# Designing a minibinder against an SCP2 domain protein

The target is the SCP2 sterol-binding domain-containing protein from a Bacteroidota bacterium.

Target sequence: MSYLWHMTLEEIQQAISERVARASDLRASVKFVLDGDKIIHVDTHQIPPKLSNEDKPADCTVRLSSDVFSDIISGRTSAATAFMFGKIKIEGNMSVALAISRLL

Starting binder: EEEDSDELRKAFGRLKFLVKEFIEEAEEEEEEGEDEEEEKIRIFFLYFLIEAARDLIAIIREESDDDDENKEIIEEIKELIKELIKEFLN

In silico complex, binder last:
Amino acid sequence: MSYLWHMTLEEIQQAISERVARASDLRASVKFVLDGDKIIHVDTHQIPPKLSNEDKPADCTVRLSSDVFSDIISGRTSAATAFMFGKIKIEGNMSVALAISRLL
Amino acid sequence: EEEDSDELRKAFGRLKFLVKEFIEEAEEEEEEGEDEEEEKIRIFFLYFLIEAARDLIAIIREESDDDDENKEIIEEIKELIKELIKEFLN
Repeated sequence: MSYLWHMTLEEIQQAISERVARASDLRASVKFVLDGDKIIHVDTHQIPPKLSNEDKPADCTVRLSSDVFSDIISGRTSAATAFMFGKIKIEGNMSVALAISRLL
Repeated sequence: EEEDSDELRKAFGRLKFLVKEFIEEAEEEEEEGEDEEEEKIRIFFLYFLIEAARDLIAIIREESDDDDENKEIIEEIKELIKELIKEFLN
């Protein structure tokens, strides 16, 4: 079998880091919960933005599978379509979730 | 068939909910004003909703058996898009 097309947690975290580093105006925190137990906490209240794997409070919590995240990042699906069909769960400030997805 | 229709109805319900939230947020921001970052998020939310609405119409058309209910759902989605565009132009 050739290489699987799924991203690892480290690859997902790197992709997020690269994209949010270009953000200049966003001041918020988002916690991605991947596959129910993998945490990527993104804090843009500071420059440069801080990413960690700590399960800390955030303005918004976004729950999805790592496969869905990989599909969105790669352009195989849209975040809008994934949300409409229930593949993304959002808790907290929806505007923060949208601000972060804009960068992805 | 019935399972697919149920999922489309649920997706449409989620779309309607988000459009309502968008309009309510836009009305609050008009009264209080918004900074540059808030404006960028609101504009992105508009495009996010339009994309979702267009995708849903496309899915229904691919699955459509010319059912009157599906035609009504498409017309409702078109009205939601018109409302969203109206908010953007204001």

All structures and outcomes here are computed predictions, and none has been checked by experiment.

## 1. Ala11Glu/Asp55Lys

Problem: What happens when Ala11Glu/Asp55Lys adds a charge to the binder's first helix and reverses one on its second?

Solution: Binding is predicted to weaken greatly, so the starting design remains the incumbent. In that design, Ala11 rests against target Met84 and Phe85, and Asp55 hydrogen-bonds to target Thr81. The variant cannot be placed reliably on the target. A carboxylate probably suits those hydrophobic neighbours poorly, but either mutation could be responsible.

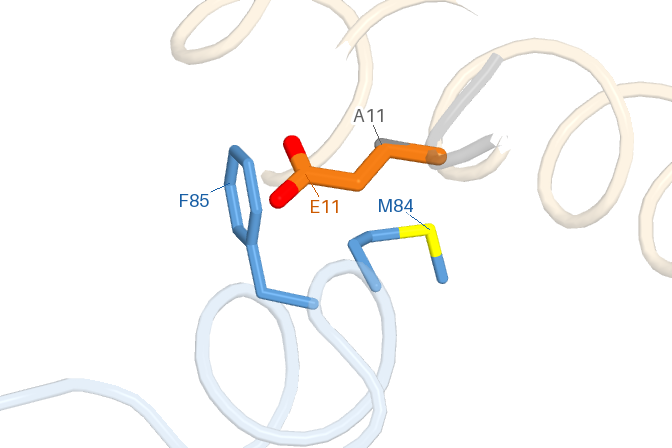
Ala11Glu is laid onto the earlier pose, with the old side chain gray, the new one orange, and target Met84 and Phe85 blue. Dashes in these pictures mark polar contacts in a single prediction; the text goes by what most predictions agree on, which may be fewer bonds.

## 2. Ala11Leu

Problem: How does Ala11Leu, an uncharged mutation at the same site, fare alone?

Solution: It too is predicted to weaken binding greatly, and the incumbent stays. No dependable binding geometry emerges. Leucine is chemically compatible with target Met84 and Phe85, so size is the likely obstacle: alanine's methyl group may let the helix approach more closely than a larger side chain allows.

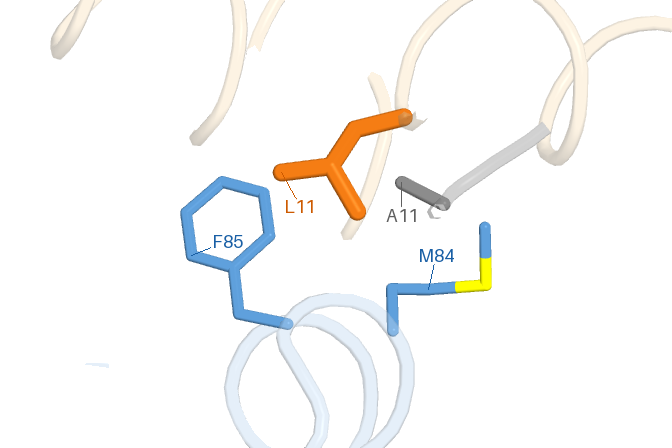
Ala11Leu is shown beside target Met84 and Phe85.

## 3. Asp55Glu

Problem: Asp55Glu lengthens an acidic side chain on the binder's second helix. Does one methylene matter?

Solution: The mutation is predicted to strengthen binding, and this variant becomes the incumbent. Where aspartate hydrogen-bonds to target Thr81, glutamate also reaches that residue's backbone and target Ser78. The extra length plausibly positions the carboxylate better among these donors. Contacts shift elsewhere too: binder Leu18 gains target Met94 and Leu98, and binder Glu25 bonds to target Ser95.

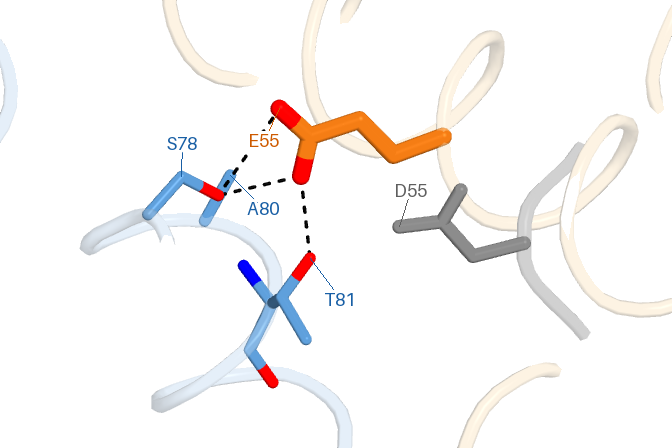
Asp55Glu appears with target Ser78, Ala80 and Thr81.

## 4. Ala11Val/Lys40Tyr

Problem: What follows from Ala11Val/Lys40Tyr, which puts a branched residue on the first helix and an aromatic one on the second?

Solution: Predicted binding falls sharply, and neither mutation is kept. In the incumbent, Ala11 meets target Met84 and Phe85 while Lys40 lies against target Asp25; the variant has no trustworthy placement. Crowding at binder position 11 would match the leucine result, although the tyrosine may contribute.

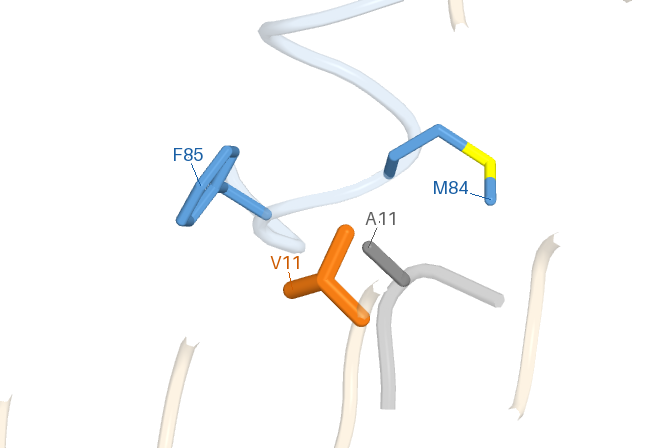
Ala11Val is drawn next to target Met84 and Phe85.

## 5. Glu21His/Phe44Tyr

Problem: Glu21His/Phe44Tyr gives the first helix an imidazole and the second a hydroxyl. How does binding respond?

Solution: The pair is predicted to strengthen binding and is carried forward. Binder Glu21 has no consistent partner, whereas His21 lies against target Met94. Binder Tyr44 keeps phenylalanine's contacts with target Leu26, Ala99 and Leu103 and adds a hydrogen bond to target Asp25. Either the new packing or the new polar contact could help, and their shares cannot be separated.

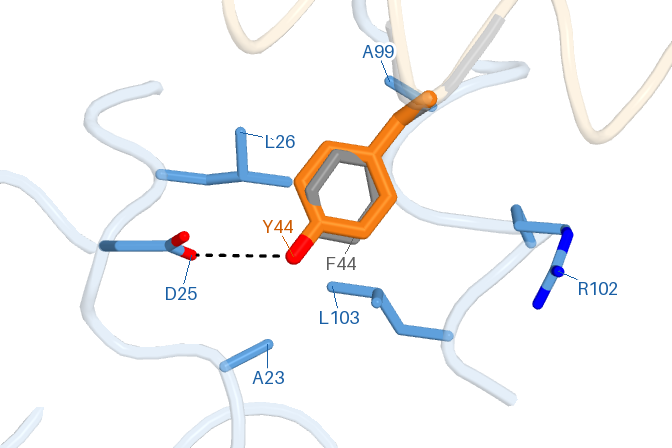
Phe44Tyr sits among target Ala23, Asp25, Leu26, Ala99, Arg102 and Leu103.

## 6. Lys10Pro/Glu37Leu

Problem: What is the effect of removing a charge from each of these helices with Lys10Pro/Glu37Leu?

Solution: Weaker binding is predicted, so the incumbent holds. Binder position 10 only grazes target Met84, before and after. Binder Leu37 touches target Leu26 and Arg27 but lacks glutamate's hydrogen bond to the Arg27 backbone. Target Asp25 trades hydrogen bonds from binder Lys40 and Tyr44 for a salt bridge with Lys40. Proline, lacking a backbone NH, may also strain the first helix.

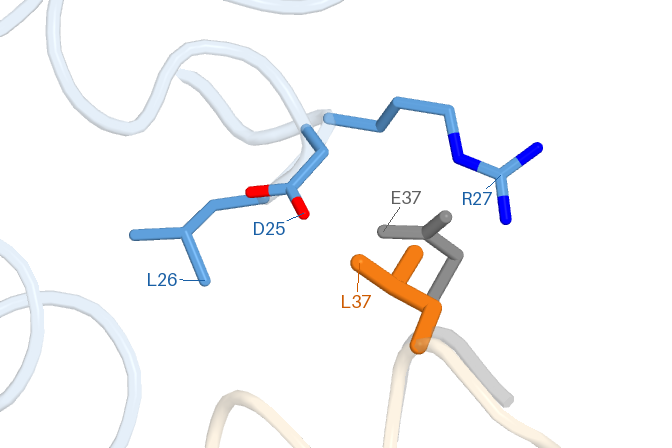
Glu37Leu is shown with target Asp25, Leu26 and Arg27.

## 7. Lys40Trp/Leu56Ile

Problem: Both mutations in Lys40Trp/Leu56Ile lie on the second helix. What do a large ring and a relocated branch do?

Solution: They are predicted to weaken binding substantially and are dropped. Binder Lys40 contacts target Asp25 and hydrogen-bonds to its backbone, whereas Trp40 lies against target Arg102. Binder Ile56 retains leucine's contact with target Phe85. Binder Phe17 and Leu18 both lose target Met94, suggesting that the whole binder shifts, perhaps to accommodate the indole.

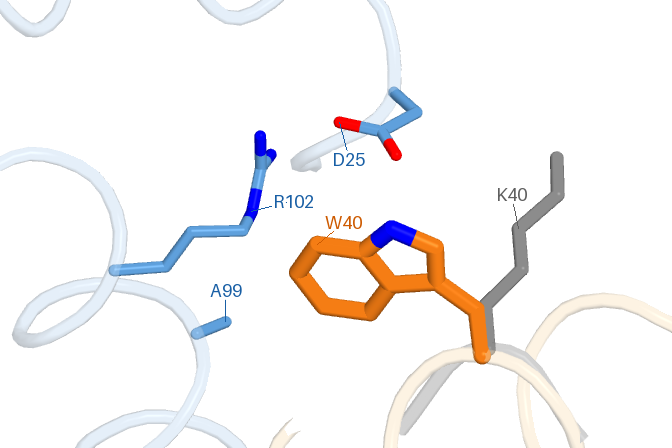
Lys40Trp appears near target Asp25, Ala99 and Arg102, with the old binder laid onto the new pose.

## 8. Glu37Pro/Tyr44Ser

Problem: How does the second helix take Glu37Pro/Tyr44Ser?

Solution: Predicted binding is about the same, and the incumbent is retained. Binder Pro37 touches target Leu26 and Arg27 without glutamate's backbone hydrogen bond. Binder Ser44 gives up target Asp25, Leu26 and Leu103 but bonds to the backbone of target Ala99, while binder Ile41 picks up Leu26. These gains may offset the losses; in this setting, tyrosine's ring and hydrogen bond appear dispensable.

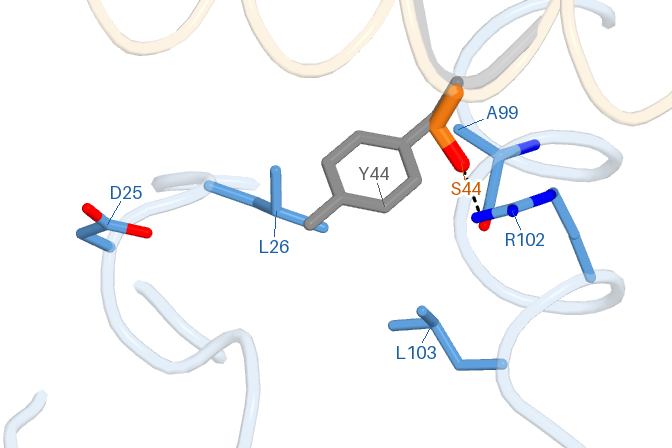
Tyr44Ser is drawn among target Asp25, Leu26, Ala99, Arg102 and Leu103.

## 9. Leu18Ala

Problem: Leu18Ala shortens a hydrophobic side chain on the first helix. What is the result?

Solution: It is predicted to strengthen binding greatly, making this variant the incumbent. Binder Leu18 touches target Phe83, Met94 and Leu98, while alanine keeps only Phe83. Elsewhere, binder Arg14 gains target Phe83, binder His21 hydrogen-bonds to target Ser95, and binder Tyr44 reaches target Ala23, although binder Glu37 and Lys40 lose their bonds to the target backbone. Removing bulk probably lets the helices settle into a better fit.

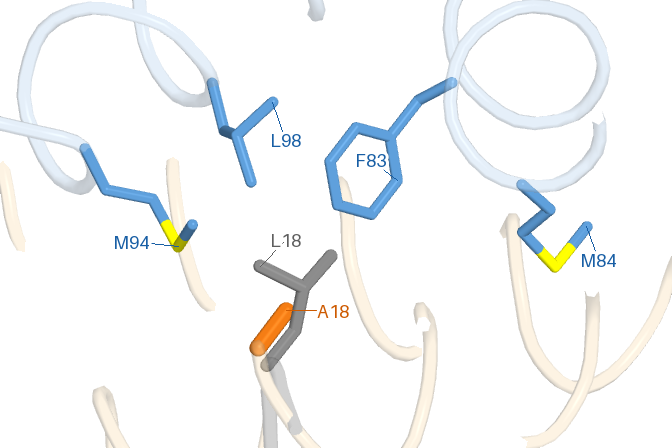
Leu18Ala is shown facing target Phe83, Met84, Met94 and Leu98.

## 10. Glu30Lys

Problem: Does Glu30Lys, a charge reversal on the first helix, alter binding?

Solution: The prediction hardly moves, and the mutation is not adopted. Neither side chain makes lasting contact with the target, which likely explains why the sign of the charge matters so little.

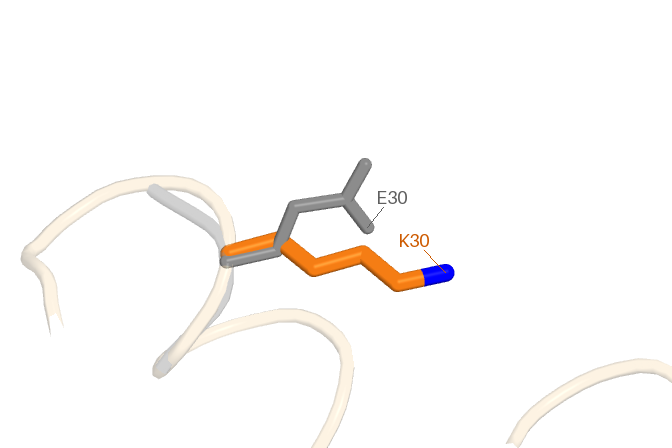
Glu30Lys is shown with no target residue near enough to draw.

## 11. Leu8Phe

Problem: What does an aromatic ring do early in the first helix, as in Leu8Phe?

Solution: Modelled binding is essentially unchanged, so the binder keeps Leu8. Both side chains lean on target Phe85. Hydrophobic contact seems sufficient here, with no evident reward for pairing aromatic rings.

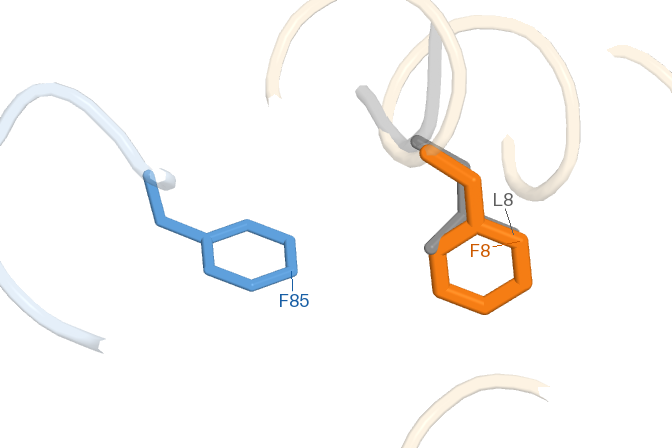
Leu8Phe appears beside target Phe85.

## 12. Arg14Leu/Tyr47Ser

Problem: Arg14Leu/Tyr47Ser takes a charge from the first helix and a ring from the second. Which way does binding go?

Solution: It is predicted to stay level, and the incumbent continues. Binder Leu14 still meets target Phe83 and Met84, but loses arginine's contact with target Gly86 and its hydrogen bond to the Met84 backbone. Binder Ser47 preserves tyrosine's contact with target Arg102 and adds a hydrogen bond to it. The effects may each be small, or may cancel.

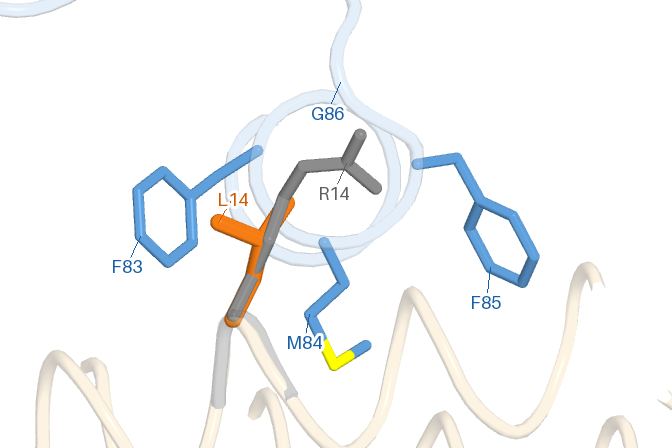
Arg14Leu is drawn with target Phe83, Met84, Phe85 and Gly86.

## 13. Ala52Gly

Problem: What happens when Ala52Gly removes a methyl group from the second helix?

Solution: No appreciable change in binding is predicted, and alanine stays. Binder Ala52 sits against target Met84, whereas glycine merely brushes that residue and target Ala80. The methyl seems to contribute little, perhaps because other binder residues also cover Met84.

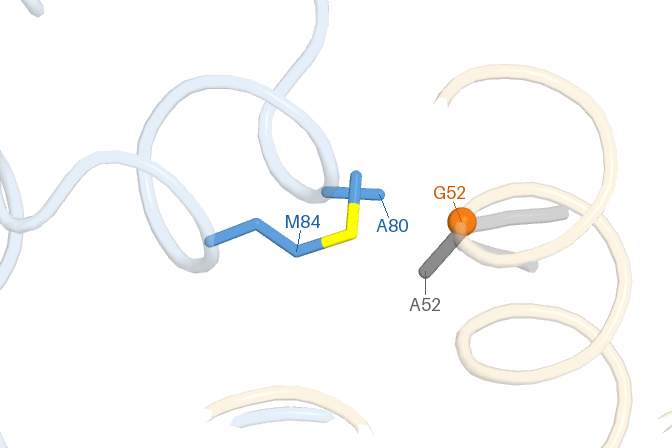
Ala52Gly is shown near target Ala80 and Met84.

## 14. Leu15Ile/Glu37Arg

Problem: How does Leu15Ile/Glu37Arg fare, with an isomer swap on the first helix and a charge reversal on the second?

Solution: This variant is predicted to weaken binding and is set aside. Binder position 15 touches target Met84 either way. Binder Glu37 lies against target Arg27; arginine there hydrogen-bonds to the backbone of target Leu26 and Arg27 but brings positive charges together. Binder Tyr44 also loses target Ala23 and Asp25. Repulsion may outweigh the new bonds, though isoleucine's branching could also cost something.

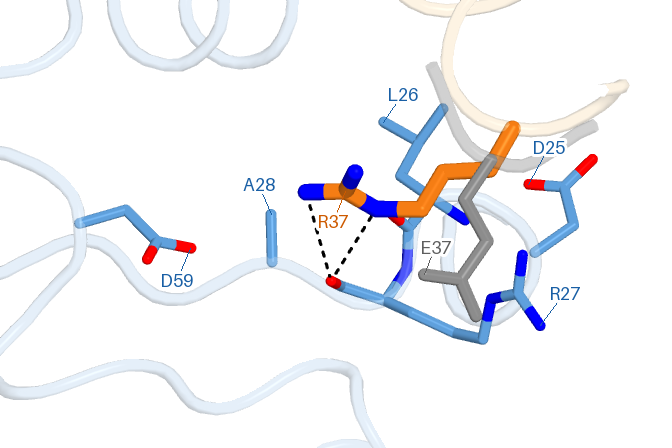
Glu37Arg appears with target Asp25, Leu26, Arg27, Ala28 and Asp59.

## 15. Phe45Val/Ala52Gly

Problem: What comes of shrinking two second-helix residues together in Phe45Val/Ala52Gly?

Solution: Computed binding is much as before, leaving the incumbent in place. Binder Val45 keeps phenylalanine's contacts with target Ser95 and Leu98 and adds Ala99, while binder Gly52 again only skims target Ala80 and Met84. Binder His21 loses its hydrogen bond to target Ser95. A smaller hydrophobic residue apparently serves at position 45.

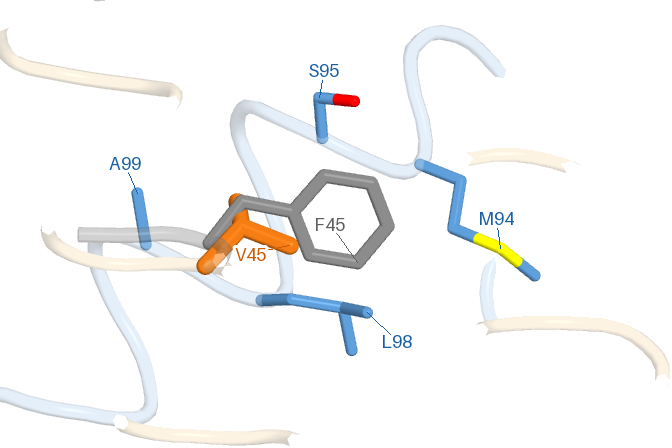
Phe45Val is drawn beside target Met94, Ser95, Leu98 and Ala99.

## 16. Lys40Val

Problem: Lys40Val replaces a long, charged side chain on the second helix with a compact one. Does it matter?

Solution: The mutation is predicted to be roughly neutral for binding and is not carried forward. Valine maintains lysine's contact with target Asp25 and also touches target Leu26. A positive charge therefore seems unnecessary here, despite the neighbouring acid.

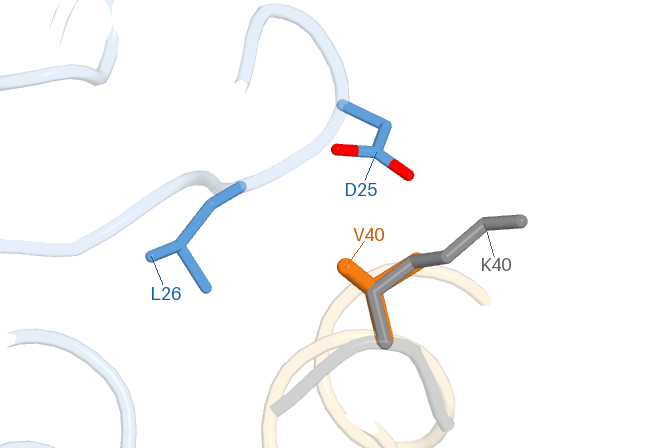
Lys40Val is shown next to target Asp25 and Leu26.

## 17. Phe45Tyr/Leu56Lys

Problem: What happens when Phe45Tyr/Leu56Lys makes two second-helix positions more polar?

Solution: A large loss of binding is predicted, and the incumbent stands. Its Phe45 meets target Ser95 and Leu98, and its Leu56 meets target Met84 and Phe85. The variant's placement is too uncertain to assign contacts. Burying lysine's charge against a hydrophobic patch is a plausible cause, but the added hydroxyl cannot be excluded.

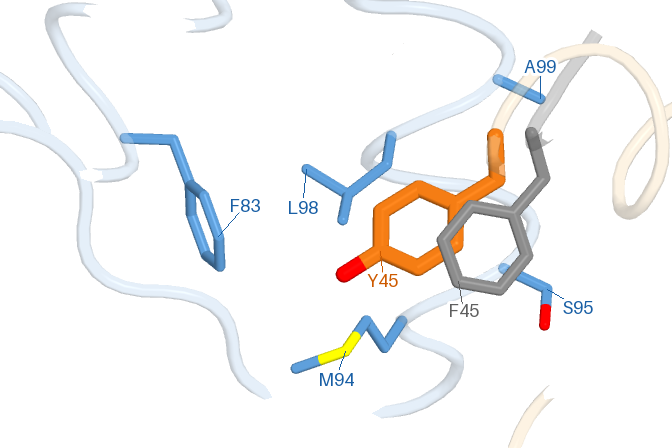
Phe45Tyr is laid onto the earlier pose beside target Phe83, Met94, Ser95, Leu98 and Ala99.

## The resulting design and what the target favors

The best design overall is variant 9, which carries Leu18Ala/Glu21His/Phe44Tyr/Asp55Glu and is predicted to bind far more strongly than the start, with a confidently modelled interface.

Final binder: EEEDSDELRKAFGRLKFAVKHFIEEAEEEEEEGEDEEEEKIRIYFLYFLIEAARELIAIIREESDDDDENKEIIEEIKELIKELIKEFLN

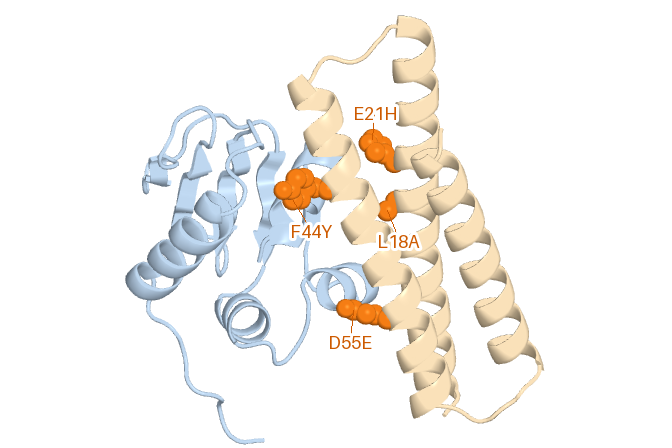
The whole final complex shows the target in pale blue, the binder in pale orange, and side chains that differ from the start as orange spheres.

The predictions favor a close hydrophobic fit around target Phe83, Met84 and Phe85. On the binder, that means alanine at positions 11 and 18, flanked by the larger Leu8, Leu15, Leu56 and Ile59. Binder Ile41, Phe45 and Phe48 extend the nonpolar face along the target helix bearing Leu98 and Ala99, although positions 41, 48 and 59 are untested.

Among the binder's polar contacts, the clearest preference is for glutamate at position 55, long enough to reach both target Ser78 and Thr81. Binder His21 and Tyr44, facing target Met94 and Asp25 respectively, are favored as a pair, though neither is shown to be essential. Binder positions 8, 30 and 52 each tolerate a substitution, as does position 40 with valine.

The predictions argue most directly against enlarging binder Ala11. With less certainty, because these mutations come in pairs, they also discourage proline at binder position 10, a positive charge facing target Arg27, large aromatics at binder position 40, and lysine against target Met84 and Phe85.